Engineer: An exposed phenylalanine, between a valine and a glycine on one helix, marks this site on a RusA family crossover junction endodeoxyribonuclease from Pseudomonadota. A 67-residue minibinder is modelled against it.

The target sequence is MITFEIPGDPVAKARPRAAMVGGHARLYTPAKTEKYEARVAVFGQQAMAGCPAFTGPVALSVTALFSIPPSWPKKRQAAARAGTELHTKKPDLDNVIKAIKDGLNGIVWADDSQVAVLRECRKAYSDKPRVIVHVESALAQCEGQGELLGALLA

The starting binder is MSLVEVFEESVYTKDKEKAKAAAQDYIETKSREEIQILFNLLKKFLSDDNPGGQVLYQMLKEYLESN

Predicted structure:
């Protein structure tokens, strides 16, 4: 299993946008998204420390920690630090997760289709904005949950 | 330089001489496996808009082809 952090405010996967280029409509990914995915890839590659990518099903956890707005009242800032005020604004958590998955393709796993389990995923605040990523083999959890799933499918 | 440092400081620079120096330092101080890892990341994420990244890419490509 691996756990690592990506410093900086979380960035969500943006939808491709159309633009007129040379008189033709073309789809493109915004540069901010491309840079963030590269940043995710670099930190993921460093965390792998030369280990081969996961080859089976994996479980993914993502904790997205956003900057606490300095304009907020001190009481609200304290609640954000304590985790009692969670992040409920854009970007959406699933789009943050998608950016992480895309950045880690070919590094932590061959394809993000291997992510069979999402565990603890949340958006919150921190004085140290970052994304915390945890990846483990989903086979390691199969003792209890594999039995349940097998019963349901039978 | 670490993988994070070389990627973040040298890939997006417009200063081609800074990128050349970083590539040379990486080639001189890292194993072939580490150089291959940086090359693969550049191959995946490089765009034409990154002059420093293009310099790194070409220098690492030539090294890997010759060694």
């Amino acid at each position: 299993m691996i756990t690592f952090e990506i410093p900086g405010d979380p960035v969500a996967k943006a939808r491709p946008r159309a633009a007129m280029v040379g008189g033709h409509a073309r789809l493109y990914t915004p540069a901010k998204t491309e840079k963030y995915e590269a940043r995710v890839a670099v930190f993921g590659q460093q965390a792998m420390a030369g280990c081969p990518a996961f080859t089976g099903p994996v479980a993914l956890s993502v904790t997205a920690l956003f900057s606490i707005p300095p304009s907020w009242p001190k009481k609200r800032q304290a609640a954000a630090r304590a985790g009692t005020e969670l992040h409920t604004k854009k970007p959406d958590l699933d789009n943050v997760i998608k950016a992480i998955k895309d950045g880690l393709n070919g590094i932590v796993w061959a394809d993000d289709s291997q992510v069979a389990v999402l565990r603890e995923c949340r958006k919150a605040y921190s004085d140290k904005p970052r994304v915390i990523v945890h990846v483990e083999s989903a086979l390691a959890q199969c003792e209890g949950q594999g039995e349940l799933l097998g019963a349901l499918l039978a | 330089m670490s993988l994070v440092e070389v990627f973040e400081e040298s890939v997006y620079t417009k200063d081609k001489e800074k990128a050349k120096a970083a590539a040379q330092d990486y080639i001189e101080t890292k194993s072939r496996e580490e150089i291959q890892i940086l090359f693969n990341l550049l191959k995946k994420f490089l765009s034409d808009d990154n002059p420093g990244g293009q310099v790194l890419y070409q220098m690492l490509k030539e090294y890997l082809e010759s060694n």

Analyst: Every structure and binding effect here is computed rather than measured. Each round compares one replacement in the binder with the reference, the best design so far.

Engineer: Consider Phe45→Ala. Does it raise, lower or preserve binding?

Analyst: The prediction lowers it. In the binder's third helix, Phe45 rests against the target's Glu37, Ala38 and Ala41. Alanine only grazes Ala38, probably leaving that shallow surface uncovered.

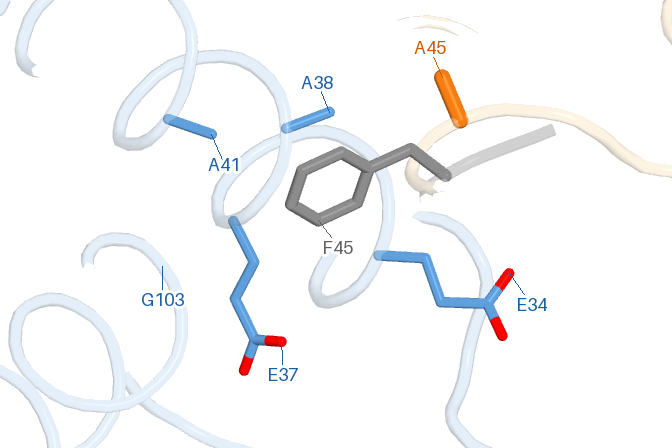
Phe45→Ala near target Glu37, Ala38 and Ala41, with the old side chain gray, the new one orange and target residues blue, as in every close-up. Each close-up shows one of several predicted models, with close polar atoms joined by dashes; the discussion ignores those that don't recur across predictions.

Engineer: Can you tell me how binding shifts, if at all, with Leu3→Asp?

Analyst: It shifts sharply downward in the model. Leu3, in the binder's first helix, lies against target Gln45. With aspartate, no reliable bound arrangement emerges. A short, charged group is presumably a poor substitute for a nonpolar contact.

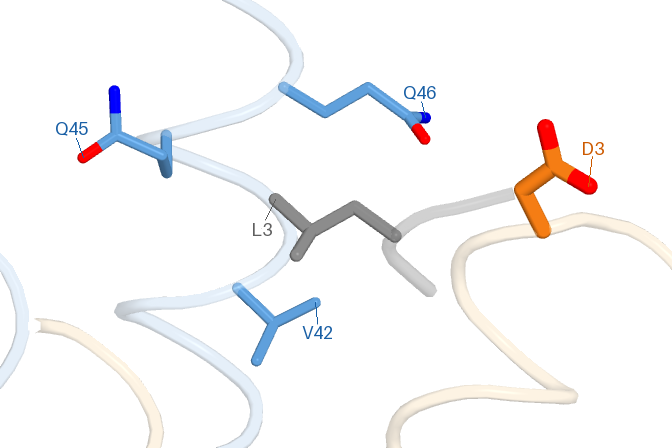
Leu3→Asp laid onto the earlier design's pose, near target Val42, Gln45 and Gln46.

Engineer: After Leu41→Val, does the binder hold the target more or less avidly?

Analyst: Less avidly, by prediction. Leu41 meets target Gln45 from the third helix. The variant's placement is uncertain, but valine is shorter and less suited to helices, and either could matter.

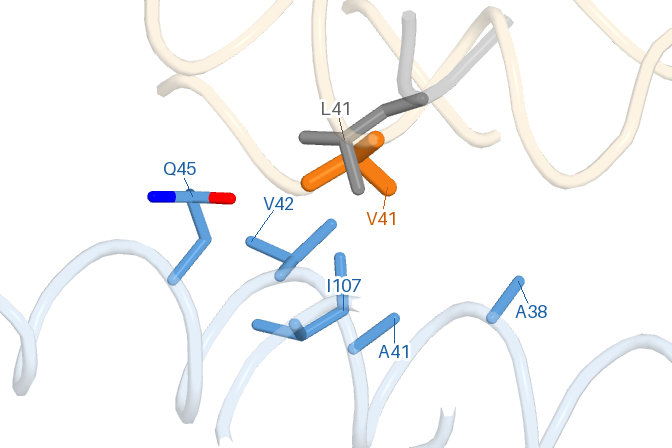
Leu41→Val near target Val42, Gln45 and Ile107.

Engineer: What is the expected outcome of Leu3→Val?

Analyst: Probably much diminished binding. Leucine's contact with target Gln45 gives way to a complex that cannot be modelled with confidence. Being nonpolar seems insufficient here, so reach or shape may count too.

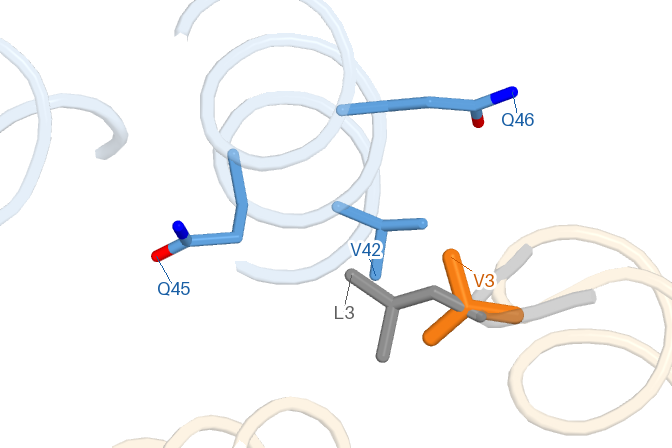
Leu3→Val near target Val42, Gln45 and Gln46.

Engineer: Consider Glu8→Asp. Does binding rise, fall or hold?

Analyst: It is predicted to fall. Glu8, in the first helix, forms a salt bridge with target Arg39. Aspartate keeps the charge but leaves the docking uncertain, perhaps because it is one carbon too short to make the same pairing.

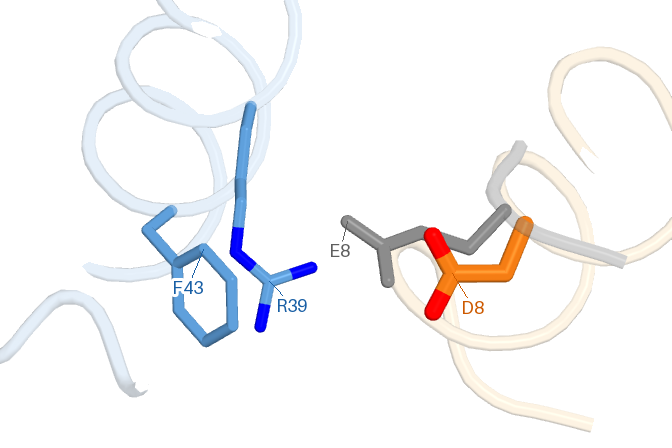
Glu8→Asp near target Arg39 and Phe43.

Engineer: How does binding shift, if at all, with Glu8→Lys?

Analyst: Steeply downward, as computed, with no dependable bound structure. Lysine puts a positive charge where glutamate pairs with target Arg39, likely turning attraction into repulsion.

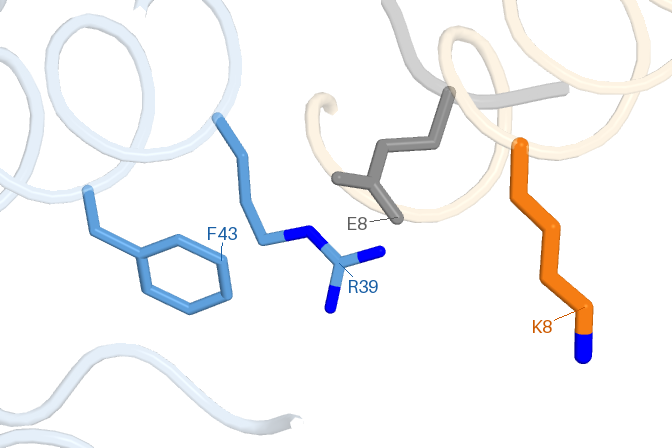
Glu8→Lys near target Arg39 and Phe43.

Engineer: After Phe45→Trp, is binding more or less avid?

Analyst: Less avid, the model suggests. Phenylalanine covers target Glu37, Ala38 and Ala41, while the tryptophan variant has no clear placement. The double ring may be too bulky for that spot.

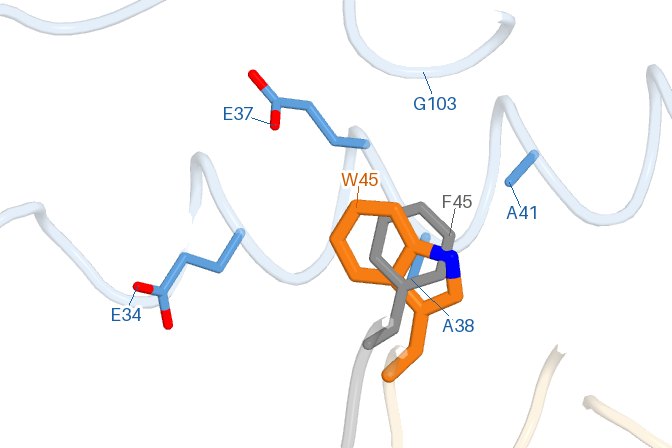
Phe45→Trp near target Glu37, Ala38 and Ala41.

Engineer: What do you expect from Leu41→Ala?

Analyst: Greatly diminished binding is expected. Alanine removes most of the side chain that meets target Gln45, and the binding mode becomes unclear. It fares worse than valine, suggesting that the penalty grows as this residue shrinks.

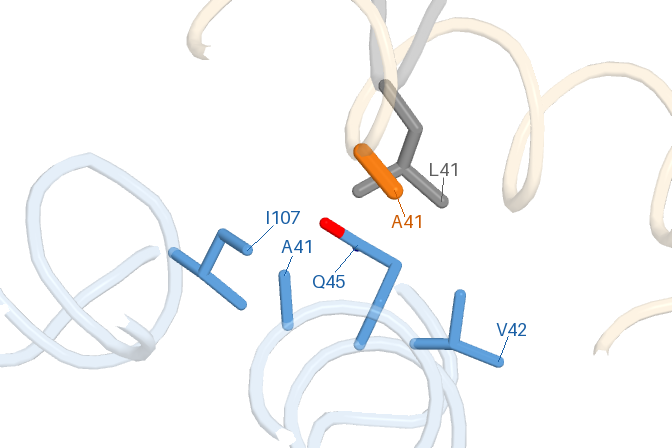
Leu41→Ala near target Val42, Gln45 and Ile107.

Engineer: Consider Phe45→Thr. Does it raise, lower or preserve binding?

Analyst: It roughly preserves predicted binding. Threonine keeps target Ala38 but gives up Glu37 and Ala41. Meanwhile, binder Leu3 picks up target Gln46, and binder Lys44 picks up target Ile107, which may compensate. A ring is evidently not essential here. With no clear gain, the starting design remains the reference.

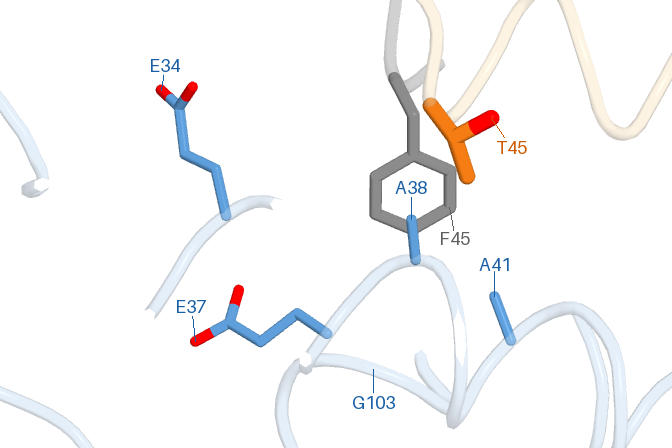
Phe45→Thr near target Glu37, Ala38 and Ala41.

Engineer: Can you say whether binding shifts with Glu8→Arg?

Analyst: The model shifts it far downward and finds no trustworthy docking. The acid that pairs with target Arg39 becomes another arginine. Together with lysine, this suggests that length cannot make up for a like charge.

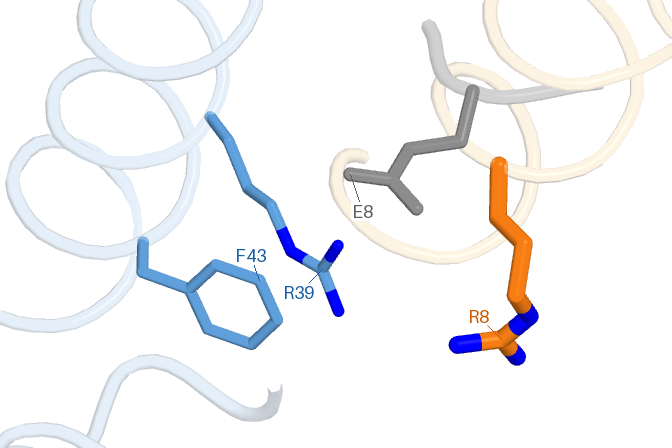
Glu8→Arg near target Arg39 and Phe43.

Engineer: After Leu3→Tyr, does the binder attach more or less avidly?

Analyst: Far less avidly, by prediction. Leucine sits against target Gln45, whereas the tyrosine variant cannot be placed reliably. A larger side chain does no better than the smaller ones, which hints at a need for leucine's particular shape.

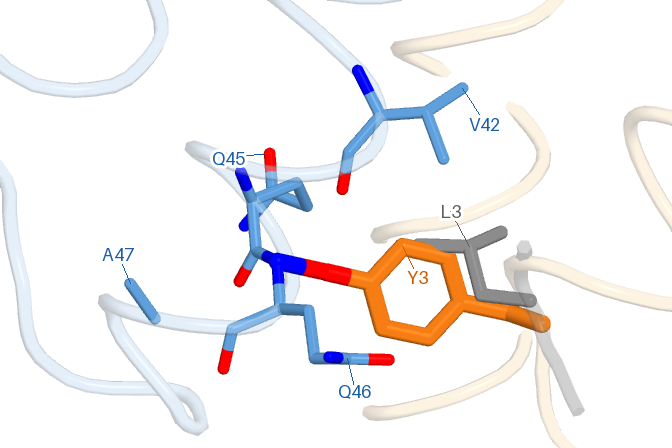
Leu3→Tyr near target Val42, Gln45 and Gln46.

Engineer: What is the expected outcome of Asp49→Arg?

Analyst: Probably improved binding. Asp49, in a binder loop, has no lasting contact with the target. Arginine forms a salt bridge with target Glu34, hydrogen-bonds to the backbone of Thr29 and leans on Ala31. Binder Lys44 also gains a hydrogen bond to the backbone of target Gly103. A long, positive side chain plausibly suits this acidic edge better than a short, negative one. This design becomes the reference.

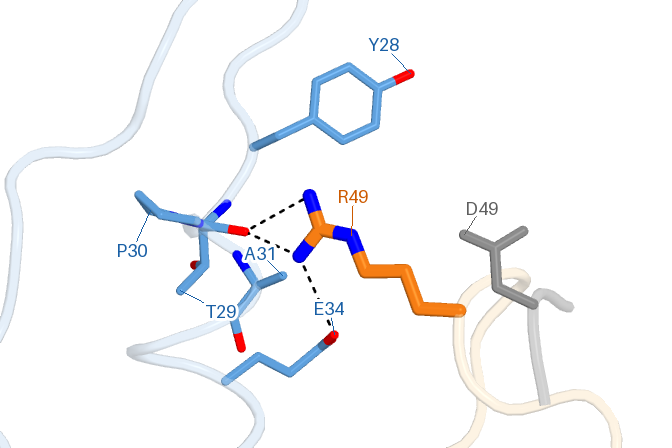
Asp49→Arg near target Thr29, Ala31 and Glu34.

Engineer: Consider Tyr12→Phe. Does binding rise, fall or hold?

Analyst: It rises in the model. Tyr12, in a binder loop, contacts target Lys35, while phenylalanine spreads across Glu34, Lys35 and Ala38. Without the hydroxyl, the ring may settle more easily against their nonpolar parts.

Other contacts move too. Binder Leu41 gains target Val42, and binder Lys44 nestles against Gly103. Binder Leu3 leaves Gln45, and binder Arg49 lets go of Thr29 and Ala31. The new reference carries both Arg49 and Phe12.

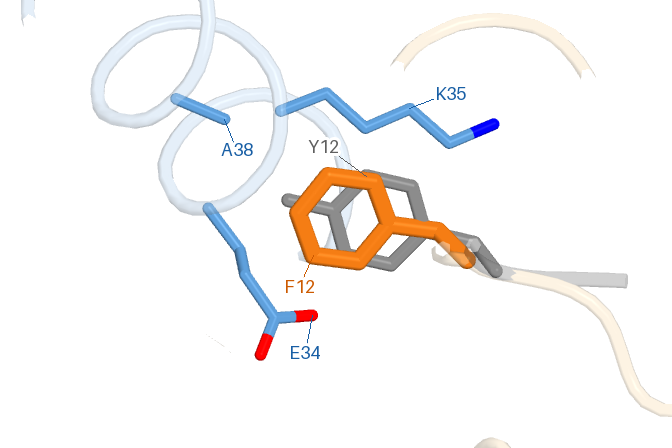
Tyr12→Phe near target Glu34, Lys35 and Ala38, with the old binder laid onto the new pose.

Engineer: How does binding shift, if at all, with Phe7→Tyr?

Analyst: Sharply downward, as computed. Both rings, on the first helix, lie against target Ala38 and Val42. Binder Leu3 and Glu8 even add contacts with target Gln45 and Arg39, respectively. But binder Phe12 loses target Ala38, Leu41 loses target Ile107, and Lys44 loses its hydrogen bond to the backbone of target Asp102. Accommodating a hydroxyl at this nonpolar patch may disturb the surrounding fit.

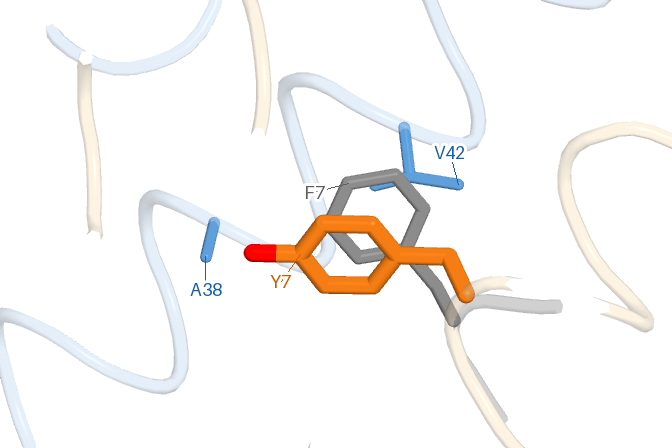
Phe7→Tyr near target Ala38 and Val42, with the old binder laid onto the new pose.

Engineer: After Lys44→Phe, is binding more or less avid?

Analyst: Much less avid, the prediction says. From the third helix, Lys44 hydrogen-bonds to the backbone of target Asp102, Gly103 and Asn105, where a helix runs into a loop. Exposed carbonyl oxygens at a helix end generally welcome a positive amine. Phenylalanine cannot donate those bonds, and the variant has no convincing bound arrangement.

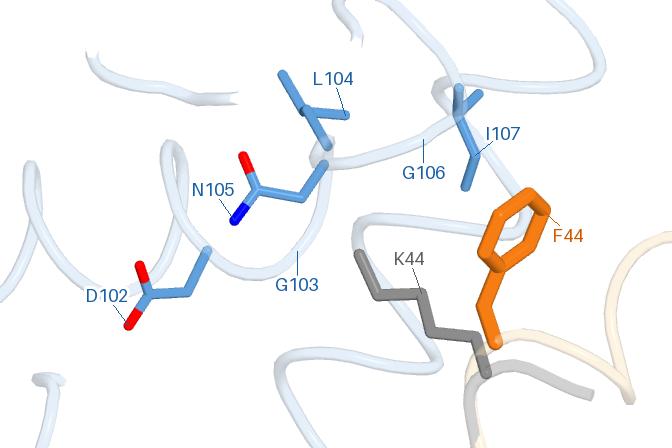
Lys44→Phe near target Asp102, Gly103 and Asn105.

Engineer: What outcome is expected for Leu3→His?

Analyst: Probably greatly diminished binding. In the current reference, Leu3 rests on target Val42. Histidine loses that contact and only brushes Gln46. As with aspartate, valine and tyrosine, the likely problem is a failure to match leucine's combination of shape and nonpolar character.

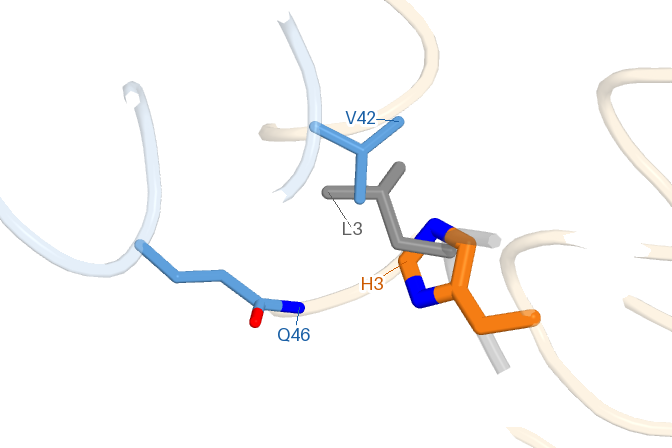
Leu3→His near target Val42 and Gln46.

Engineer: Consider Phe12→Trp. Does it raise, lower or preserve binding?

Analyst: It about preserves it in the model. Tryptophan covers the same target residues, Glu34, Lys35 and Ala38. Binder Ser47 gains a hydrogen bond to target Glu34, Arg49 regains the backbone of target Thr29, and Leu3 returns to target Gln45. Against that, binder Leu41 and Lys44 lose their packing against target Val42 and Gly103, respectively. These changes may cancel out, and the reference keeps Phe12.

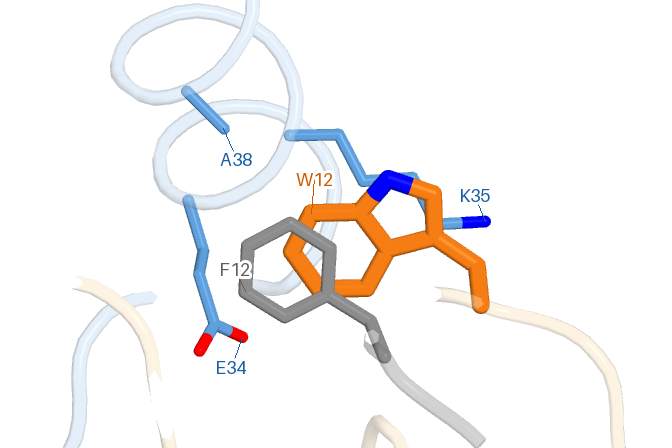
Phe12→Trp near target Glu34, Lys35 and Ala38.

Engineer: Can you tell me how binding shifts with Val4→Leu?

Analyst: It is predicted to shift upward. Val4, in the first helix, touches target Val42 and Phe43, the exposed phenylalanine. Leucine keeps both and extends to Arg39, although binder Leu41 loses target Val42. The longer side chain probably covers this nonpolar patch more fully, and leucine also favors helices. Leu4 joins Phe12 and Arg49 in the reference.

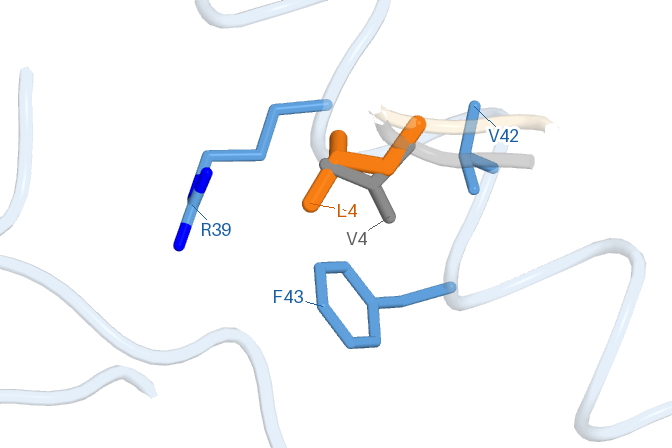
Val4→Leu near target Arg39, Val42 and Phe43.

Engineer: After Asn50→Tyr, does the binder hold on more or less avidly?

Analyst: Apparently neither, as predicted binding looks about the same. Asn50, in a binder loop, just skims target Glu34, and tyrosine makes only glancing contact with Ala31 and Glu34. The ring seems to bury too little to matter, so the reference stands.

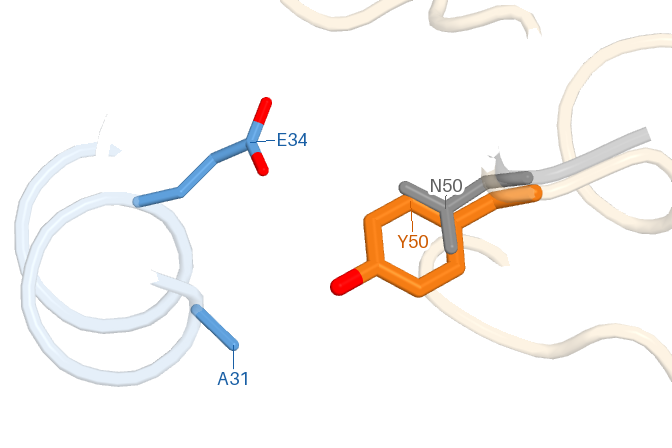
Asn50→Tyr near target Ala31 and Glu34.

Engineer: Which design comes out best overall?

Analyst: The one carrying Val4→Leu, Tyr12→Phe and Asp49→Arg. Its predicted binding is far better than that of the starting design, and its interface is modelled with confidence.

Its sequence is MSLLEVFEESVFTKDKEKAKAAAQDYIETKSREEIQILFNLLKKFLSDRNPGGQVLYQMLKEYLESN

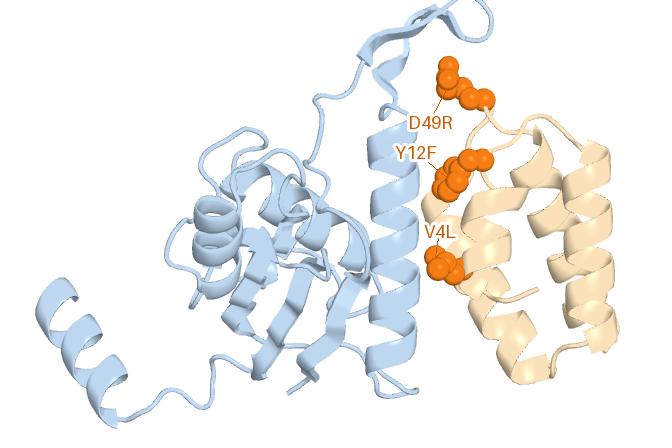
The whole final complex, with the target pale blue, the binder pale orange and the side chains that differ from the start as orange spheres.

Engineer: What does this target want from a binder?

Analyst: The predictions favor well-fitted nonpolar side chains along the target helix from Glu34 to Gln45. On the binder, that means Leu3 against Val42, Leu4 against Arg39, Val42 and Phe43, and Phe7 against Ala38 and Val42. Phenylalanine or tryptophan at binder position 12 covers Glu34, Lys35 and Ala38. Binder Leu41 meets Gln45 and Ile107, and binder Ile37 also meets Gln45, though it is never varied. Position 45 accepts phenylalanine or threonine over target Ala38.

Around that core, they favor binder Glu8 paired with target Arg39, and binder Lys44 bonded to the target backbone at Asp102 and Asn105. Arginine is preferred to aspartate at binder position 49, but its partners vary. In the final model it lies against target Tyr28, while binder Asp48 forms a salt bridge with target Arg26, so its benefit cannot be pinned on the earlier pairing with Glu34.

On the binder, the predictions argue against replacing Leu3, shortening Leu41, and shortening Glu8 or reversing its charge. They also disfavor tyrosine at positions 7 and 12, alanine or tryptophan at 45, and trading the amine of Lys44 for a nonpolar ring.